Recognition of an Actinomyces sensor histidine kinase by a designed minibinder

The target was a sensor histidine kinase from Actinomyces, represented by a sequence that may cover just one domain of the protein: MSDDVAAAGFDVVFRRVGQDAPSRLQATTLSRAAREMGANIVRHADRARPVTLTLTLGPDVIRLVSTNGIAEDAPRLPRSGTGIVGMRERLAAIEGTLTTLAEDGAWMVAATIPLDPPRPTPLERIP

The starting design was a minibinder of 65 residues: SFEEIVEIYREILEEFDGYSSVRVEMEDGQLVLTLVLDASPDESDRRLLEKAIEFFDSLLERLSR

The predicted pose of the binder on its target:
């Protein structure tokens, strides 16, 4: 009885259905990206800046970010052996994105994989 | 789930105990693991990087479904 009053036009769906669990393919793709980012760190690091590698586990996204300093001779295109093009293609295939940025003497690569957003179940949406 | 994230946080603290180059934070339902290395990583930094990558791989596989 009183529980039906709370369903007046609002979704009571909890955002817990599958949103914090990557698929096996998403996990494999991020693991390959992490290994390629690690190789890039060793290959391209500049003495001017510390190197960082950051993994973020959020409720609707998993993000892996690397930063390092860049030398003046760094090309605008992905470097040989970095696999930036391959990483971008693999992430795009699973609805992820690869973002790169060169700014203030720093090179950043960010891989982002969306997790399923929470959505109402059909039974819980019926007021 | 919050409980899973707290458990992972504890595992990271155990796995990377003694490494000042590793930081773990929990904020607003997010778990953030950051590895900070020298600008020119030496052999021990490279081993730590490999350890962190292998930990990421294992963690992602365990979380996947």
């Amino acid at each position: 009885m009183s529980d039906d009053v709370a369903a007046a036009g609002f979704d009571v769906v909890f955002r817990r259905v599958g949103q914090d669990a990557p698929s096996r393919l998403q996990a494999t793709t991020l693991s390959r990206a992490a290994r390629e980012m690690g190789a890039n760190i060793v290959r391209h690091a500049d003495r001017a800046r510390p190197v960082t590698l950051t993994l973020t586990l959020g409720p609707d996204v998993i993000r892996l970010v690397s930063t390092n300093g860049i030398a003046e001779d760094a090309p605008r295109l992905p470097r040989s052996g970095t696999g930036i093009v391959g990483m971008r293609e693999r992430l795009a295939a699973i609805e992820g994105t690869l973002t790169t940025l060169a700014e203030d003497g720093a090179w950043m690569v960010a891989a982002t994989i969306p997790l399923d957003p929470p959505r109402p179940t059909p039974l819980e949406r019926i007021p | 789930s919050f409980e899973e994230i707290v458990e992972i946080y504890r595992e990271i603290l155990e796995e990377f105990d003694g490494y000042s180059s590793v930081r773990v934070e929990m904020e607003d339902g997010q778990l953030v693991l950051t590895l900070v290395l020298d600008a020119s990583p030496d052999e021990s930094d490279r081993r730590l990087l490999e350890k962190a990558i292998e930990f990421f791989d294992s963690l992602l596989e365990r979380l996947s479904r």

All structures described here were predicted, and every judgement of binding was computed from their interfaces, with nothing measured in the laboratory.

The starting design sat against the target through its second strand and second helix. Along the strand, binder residues Leu31, Leu33, Leu35 and Leu37 made backbone hydrogen bonds with target residues Leu57, Leu55, Leu53 and Val51, respectively, in an antiparallel pairing. In the loop that followed, the binder's Ala39 rested on the target's Arg47 and Arg49.

The binder helix laid Leu49, Ile53 and Leu60 along a target helix and directed Phe56 toward leucines on the target's strands. Binder Asp57 supplied a hydrogen bond to target Ser31 and a salt bridge to target Arg35, and the binder's C-terminus lay beside target Pro22. Each new design was made by substitution in the best binder so far, called the reference, and was compared with it.

1. D38M replaced an aspartate in the loop after the binder's paired strand, where it had only grazed target Pro50 and Val51. Predicted binding was weaker, and the starting design remained the reference. The methionine found no steady partner on the target. A charged group well suited to water had probably been exchanged for an exposed nonpolar one, with no packing in return.

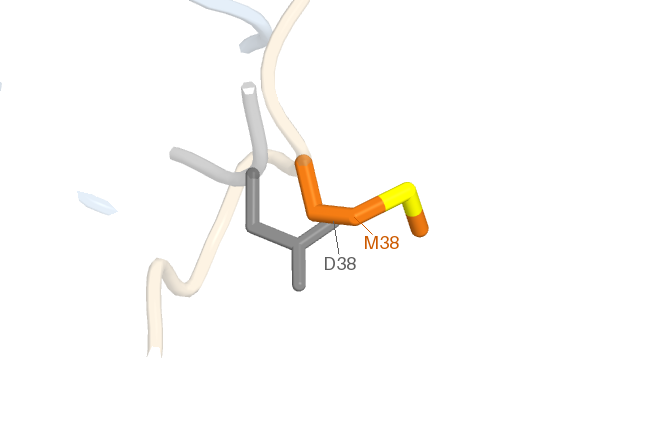
The D38M site, with the old side chain gray and the new one orange; target residues, blue in close-ups, are too distant to be drawn here. Each close-up shows one of several predicted models, with close polar atoms joined by dashes; the text follows the consensus of the predictions, so the two can differ.

2. L59Q put a polar amide into the binder's second helix, in place of a leucine in marginal contact with target Leu55 and Leu57. The design was strongly disfavored by the calculation and was discarded. The binder shifted, bringing Gln59 against target Phe10 and its first helix against target Val5, Ala6 and Val12. Meanwhile, binder Val36 left target Thr52 and binder Leu60 left target Ala27. Despite its slight direct contact, the leucine may have helped maintain the nonpolar packing that oriented the binder.

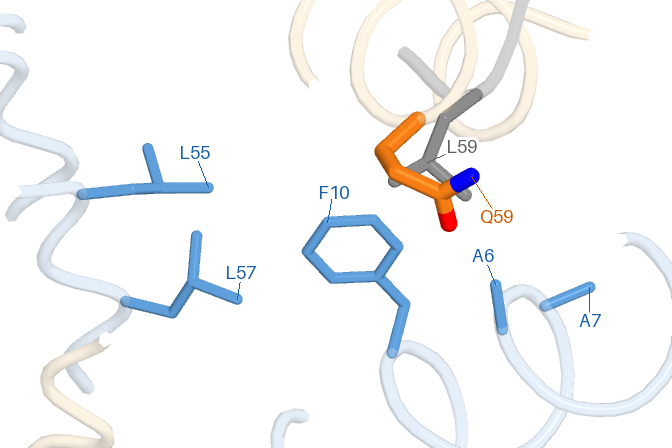
L59Q with target residues Ala6, Ala7, Phe10, Leu55 and Leu57.

3. L63Q made the same exchange one helical turn later, where the leucine had rested against target Pro22 and Leu57. This design came out behind in the prediction and was not kept. In a shifted arrangement, Gln63 formed hydrogen bonds with the target's Asp11 and Phe10 backbone and touched its Phe14 and Pro22. Other contacts appeared too, although binder Val36 again parted from target Thr52. The new hydrogen bonds apparently did not repay the loss of leucine packing and the cost of removing an amide from water.

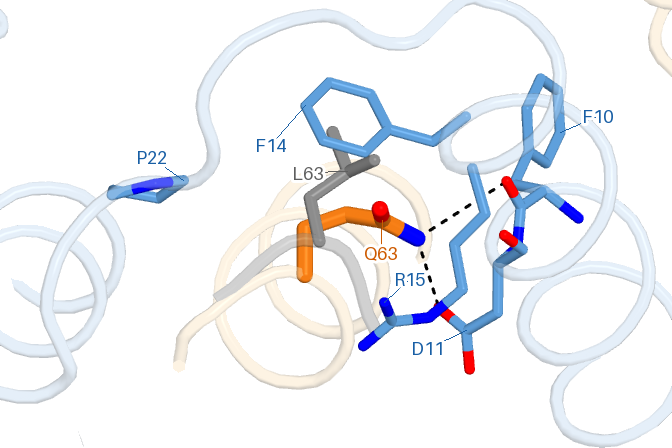
L63Q, with the old binder superposed on the new pose, beside target Phe10, Asp11, Phe14, Arg15 and Pro22.

4. L31H and L63Y together replaced two binder leucines that had leaned on target Leu57. Leu31 had also paired with that residue's backbone, and Leu63 had touched target Pro22. Predicted binding was much weaker, so neither substitution was retained. The binder could no longer be placed reliably on the target. Two rigid, more polar rings may have fitted poorly around target Leu57, but their separate effects could not be resolved.

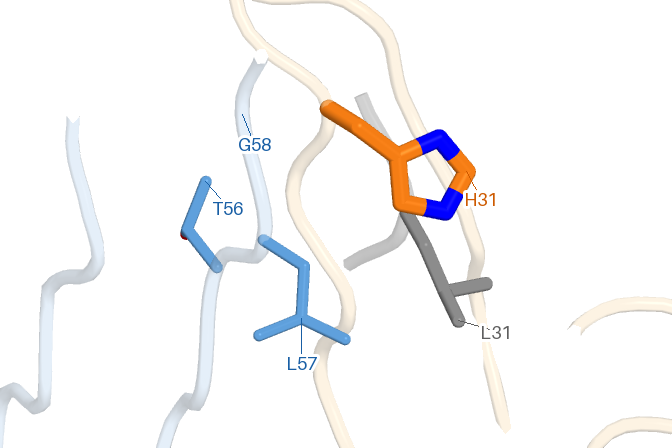
L31H, with the variant superposed on the earlier design's pose, near target Thr56, Leu57 and Gly58.

5. L49I exchanged a leucine for its isomer at a point where the binder helix had met target Gly38 and Ile41. The substitution was predicted to diminish binding, and leucine stayed. Ile49 touched target Ile41 and Val42, while contact with target Gly38 passed to binder Ile53. Isoleucine branches closer to the backbone and is somewhat less suited to a helix, either of which could have impaired the fit between the two helices.

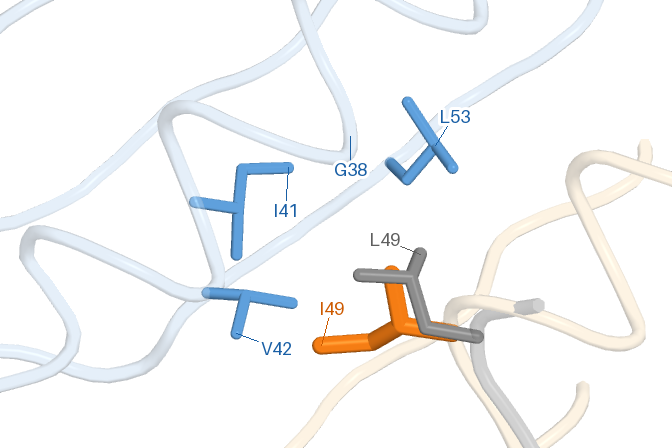
L49I among target residues Gly38, Ile41, Val42 and Leu53.

6. G29I and E54Q altered a binder loop glycine that had skimmed target Leu57, Gly58 and Pro59, and a helix glutamate with no persistent target contact. The pair fell far behind in the prediction and was dropped. No dependable model of the complex emerged, so contacts offered no explanation. Glycine permits turn geometries that isoleucine resists, which suggested strain just before the paired strand, although the lost charge at position 54 could also have mattered.

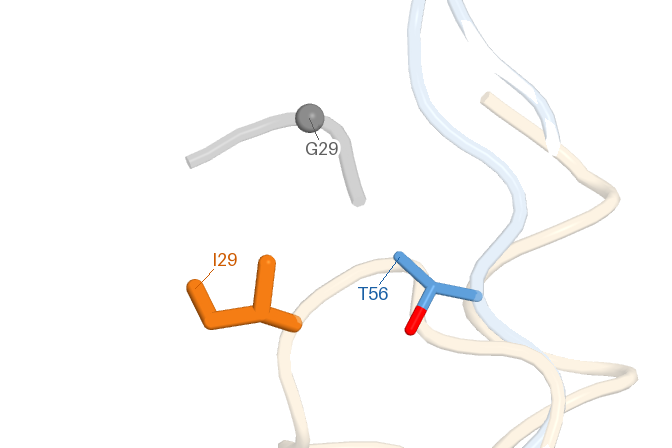
G29I, with the variant superposed on the earlier design's pose, beside target Thr56.

7. R65H changed the binder's terminal arginine, which had made a backbone hydrogen bond with target Pro22. Predicted binding was essentially unchanged, and the reference kept its arginine. Histidine made the same bond. Because the interaction ran through the main chain, the choice between these side chains probably mattered little.

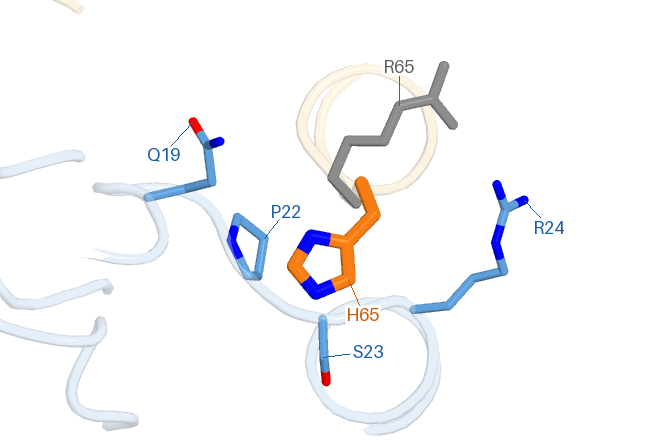
R65H with target residues Gln19, Pro22, Ser23 and Arg24.

8. A39V enlarged the binder loop alanine that had nestled against target Arg47 and Arg49. The resulting design was expected to be a much weaker binder and was set aside. Val39 touched target Val51 instead, and the binder as a whole moved. The likely cause was that this loop had too little room for a branched side chain in its original position.

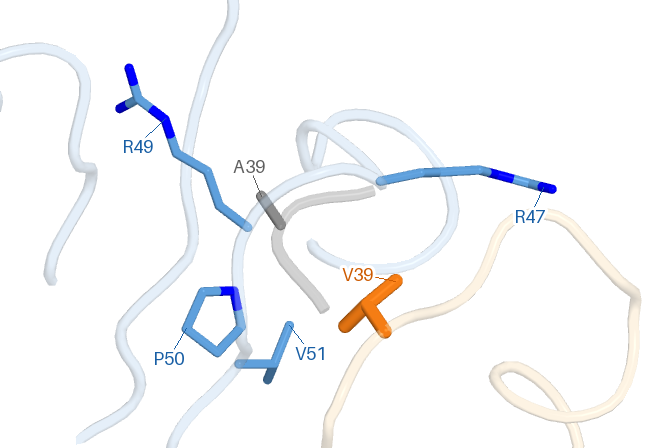
A39V, with the old binder superposed on the new pose, near target Arg47, Arg49, Pro50 and Val51.

9. S64M lengthened a residue near the binder's C-terminus, where serine had lain against target Pro22. The calculation disfavored the change, and serine was retained. Met64 reached target Arg24 and Ala27 in place of the proline. At this edge of the interface, the longer nonpolar chain may have stayed too exposed to make up for the contact it gave away.

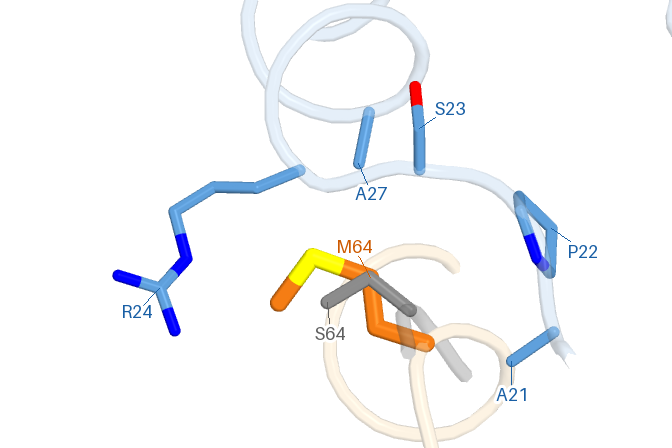
S64M with target residues Ala21, Pro22, Ser23, Arg24 and Ala27.

10. Q30A trimmed a glutamine that had covered target Thr56 and Gly58 at the start of the binder's paired strand. Predicted binding was weaker, leaving the reference as it was. Alanine merely brushed target Leu57, Gly58 and Pro59. Elsewhere, binder Tyr9, Met26 and Arg65 gained contacts with target Phe10, Val13 and Ala21, respectively, while binder Leu60 lost target Ala27. The glutamine's reach had probably helped secure this end of the strand.

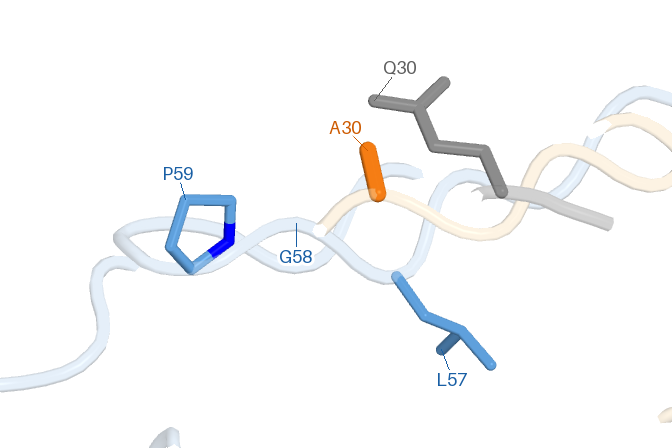
Q30A, with the old binder superposed on the new pose, beside target Leu57, Gly58 and Pro59.

11. A39G and D57E removed the binder methyl group that had touched target Arg47 and Arg49, and lengthened the acid that had bonded to target Ser31 and Arg35. The design came out ahead in the prediction and became the reference, carrying both substitutions forward. Gly39 lay only lightly against the target loop around Arg47. Glu57 preserved the salt bridge to target Arg35 and now rested on Ser31 without the hydrogen bond, while binder Leu59 gained contact with target Leu57. Glycine may have relaxed the loop, and glutamate may have reached its partner more comfortably, but neither was tested alone.

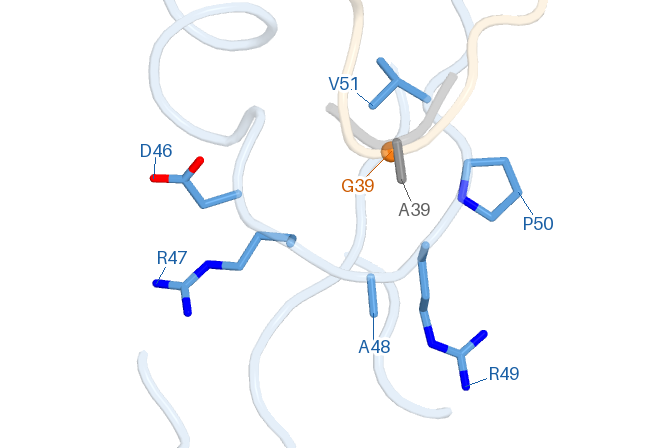
A39G beside the target segment from Asp46 to Val51.

12. L33M replaced a leucine in the middle of the binder's paired strand, whose backbone had been hydrogen bonded to target Leu55. This was predicted to boost binding, and the design became the new reference. Met33 kept the backbone bond, while the contact between binder Leu59 and target Leu57 disappeared. These contacts did not explain the gain, though the longer side chain might have filled the space between the binder's strand and helix better.

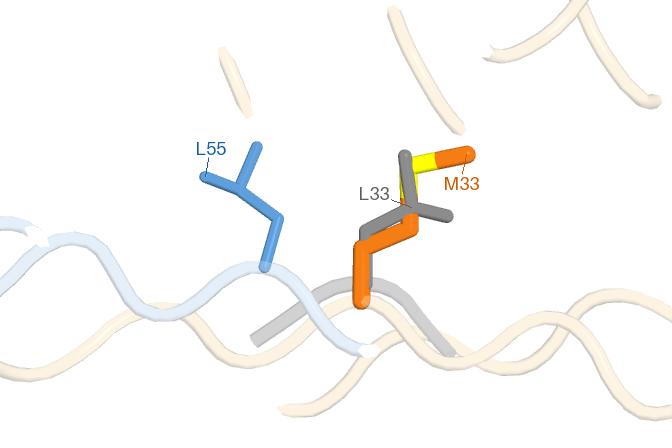
L33M next to target Leu55.

13. I53Y introduced an aromatic ring on the binder helix, where isoleucine had met target Ala34 and Arg35. The design was expected to be a weaker binder and went no further. Tyr53 touched target Ala34, Gly38 and Leu53, and binder Leu35 also gained packing against target Leu53. However, the reference's salt bridge from binder Glu50 to target Arg35 was lost, as was its contact from binder Ser64 to target Arg24. The bulky ring plausibly disturbed the seating of the helix enough to outweigh its added contacts.

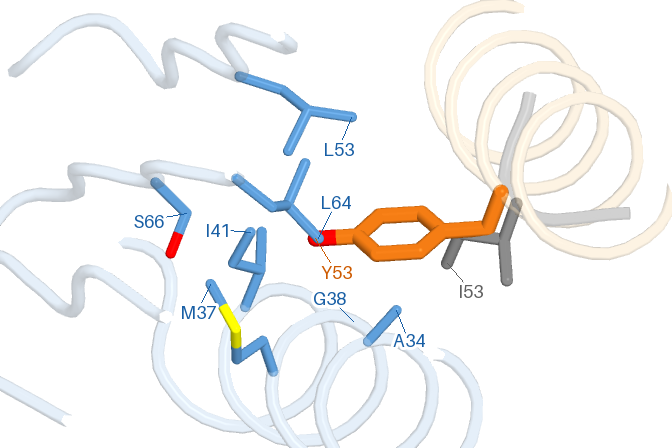
I53Y among target residues including Ala34, Met37, Gly38, Ile41 and Leu53.

14. M33F placed a ring at the binder strand position where methionine had paired with the backbone of target Leu55. The design came out about level in the prediction, so methionine stayed. The backbone bond persisted, and binder Leu63 gained a contact with target Leu57. Position 33 seemed able to house either large nonpolar side chain without upsetting the pairing.

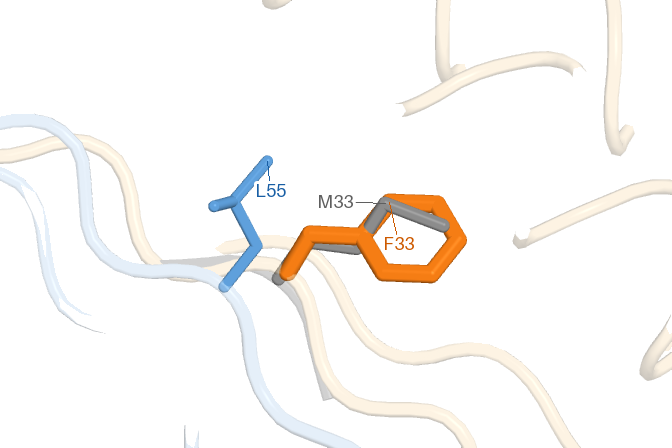
M33F next to target Leu55.

15. M33F and F56L combined that strand substitution, opposite target Leu55, with a smaller side chain on the binder helix. In the reference, Phe56 had touched target Leu30, Ala34, Leu55 and Leu64. The calculation showed no clear preference, and neither change was adopted. Phe33 held the backbone bond and also leaned on target Leu55, the only partner left to binder Leu56, while binder Leu63 again met target Leu57. Since M33F alone had been neutral, the ring at position 56 appeared dispensable here, perhaps because Phe33 took up some of the vacated space.

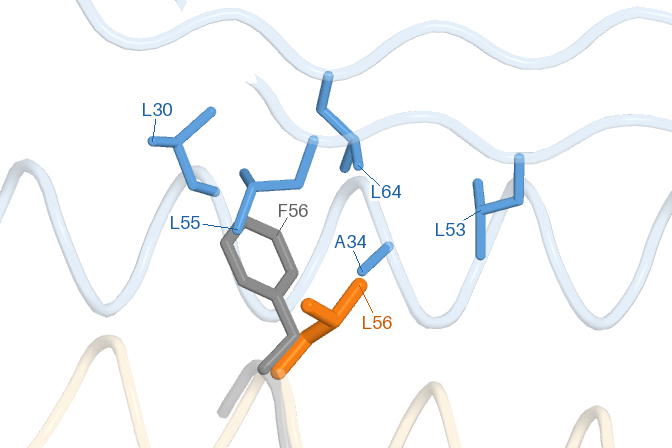
F56L with target residues Leu30, Ala34, Leu53, Leu55 and Leu64.

16. S40D added a negative charge to the binder loop, where serine had made only glancing contact with target Ala45 and Arg47. Predicted binding stayed about the same, and the reference was unchanged. Asp40 lay against target Arg47 and formed a salt bridge with it. Ion pairs at a protein surface compete with water and restrict mobile side chains, which may be why this one brought no clear benefit.

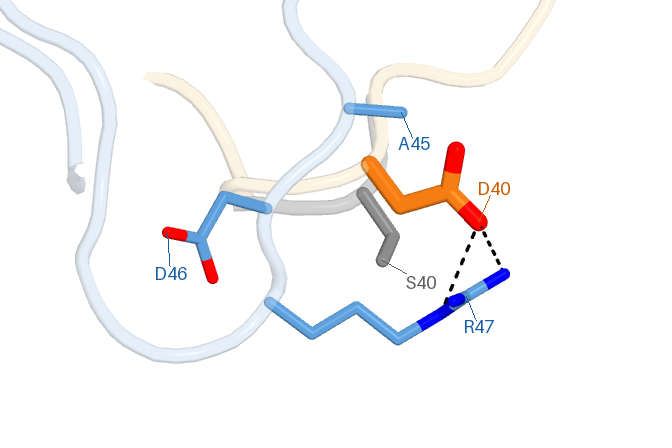
S40D with target residues Ala45, Asp46 and Arg47.

17. F56M put a flexible chain in place of the binder ring that had contacted target Leu30, Ala34, Leu55 and Leu64. The substitution was favored by the calculation and was carried into the reference. Met56 settled against target Leu53 and Leu55, and binder Leu63 gained contact with target Leu57. That last contact had also appeared in two neutral designs, so it was unlikely to be the whole reason. Leucine at position 56 had brought no gain alongside Phe33, which suggested that methionine's reach and flexibility mattered more than a simple reduction in size.

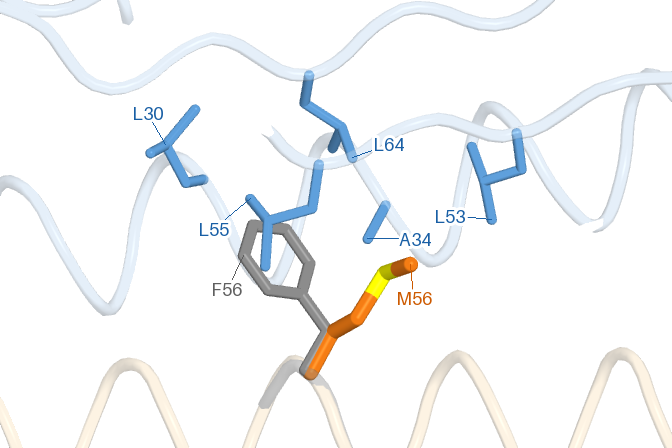
F56M with target residues Leu30, Ala34, Leu53, Leu55 and Leu64.

The best design overall was design 17, which carried L33M, A39G, F56M and D57E. Its predicted binding was far stronger than that of the starting design, and its interface was modelled with confidence.

Its sequence was: SFEEIVEIYREILEEFDGYSSVRVEMEDGQLVMTLVLDGSPDESDRRLLEKAIEFMESLLERLSR

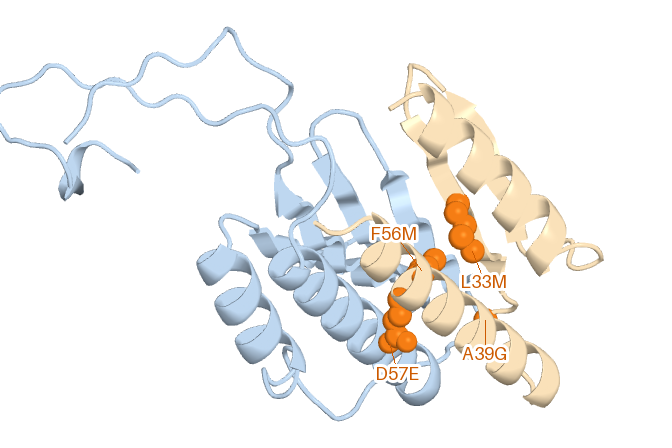
The whole final complex, with the target pale blue, the binder pale orange and the side chains that differ from the start shown as orange spheres.

Taken together, the predictions favored a binder that paired a strand with the target's Val51 to Leu57 segment and laid a largely nonpolar helix face beside it. Binder positions 31, 33, 35 and 37 carried the backbone bonds. Methionine was preferred to leucine at 33, with phenylalanine about as good, and glutamine was preferred to alanine at 30. On the binder helix, the favored set was Leu49, Ile53, a flexible Met56, and leucines at 59 and 63, with the unvaried Leu60 also packing against the target. In the final model, binder Ile5, Ile8, Leu31 and Leu63 gathered around target Leu57.

The calculation also favored glycine at binder position 39 together with glutamate at 57. In the final model, the former made a backbone hydrogen bond to target Asp46 and the latter a salt bridge to target Arg35. It disfavored glutamine at binder positions 59 and 63, valine at 39, isoleucine at 49, tyrosine at 53 and methionine at the peripheral positions 38 and 64, as well as the pairs L31H with L63Y and G29I with E54Q. Added contacts alone did not ensure stronger predicted binding, and the favored side chains were those that fitted without displacing the strand or the helix.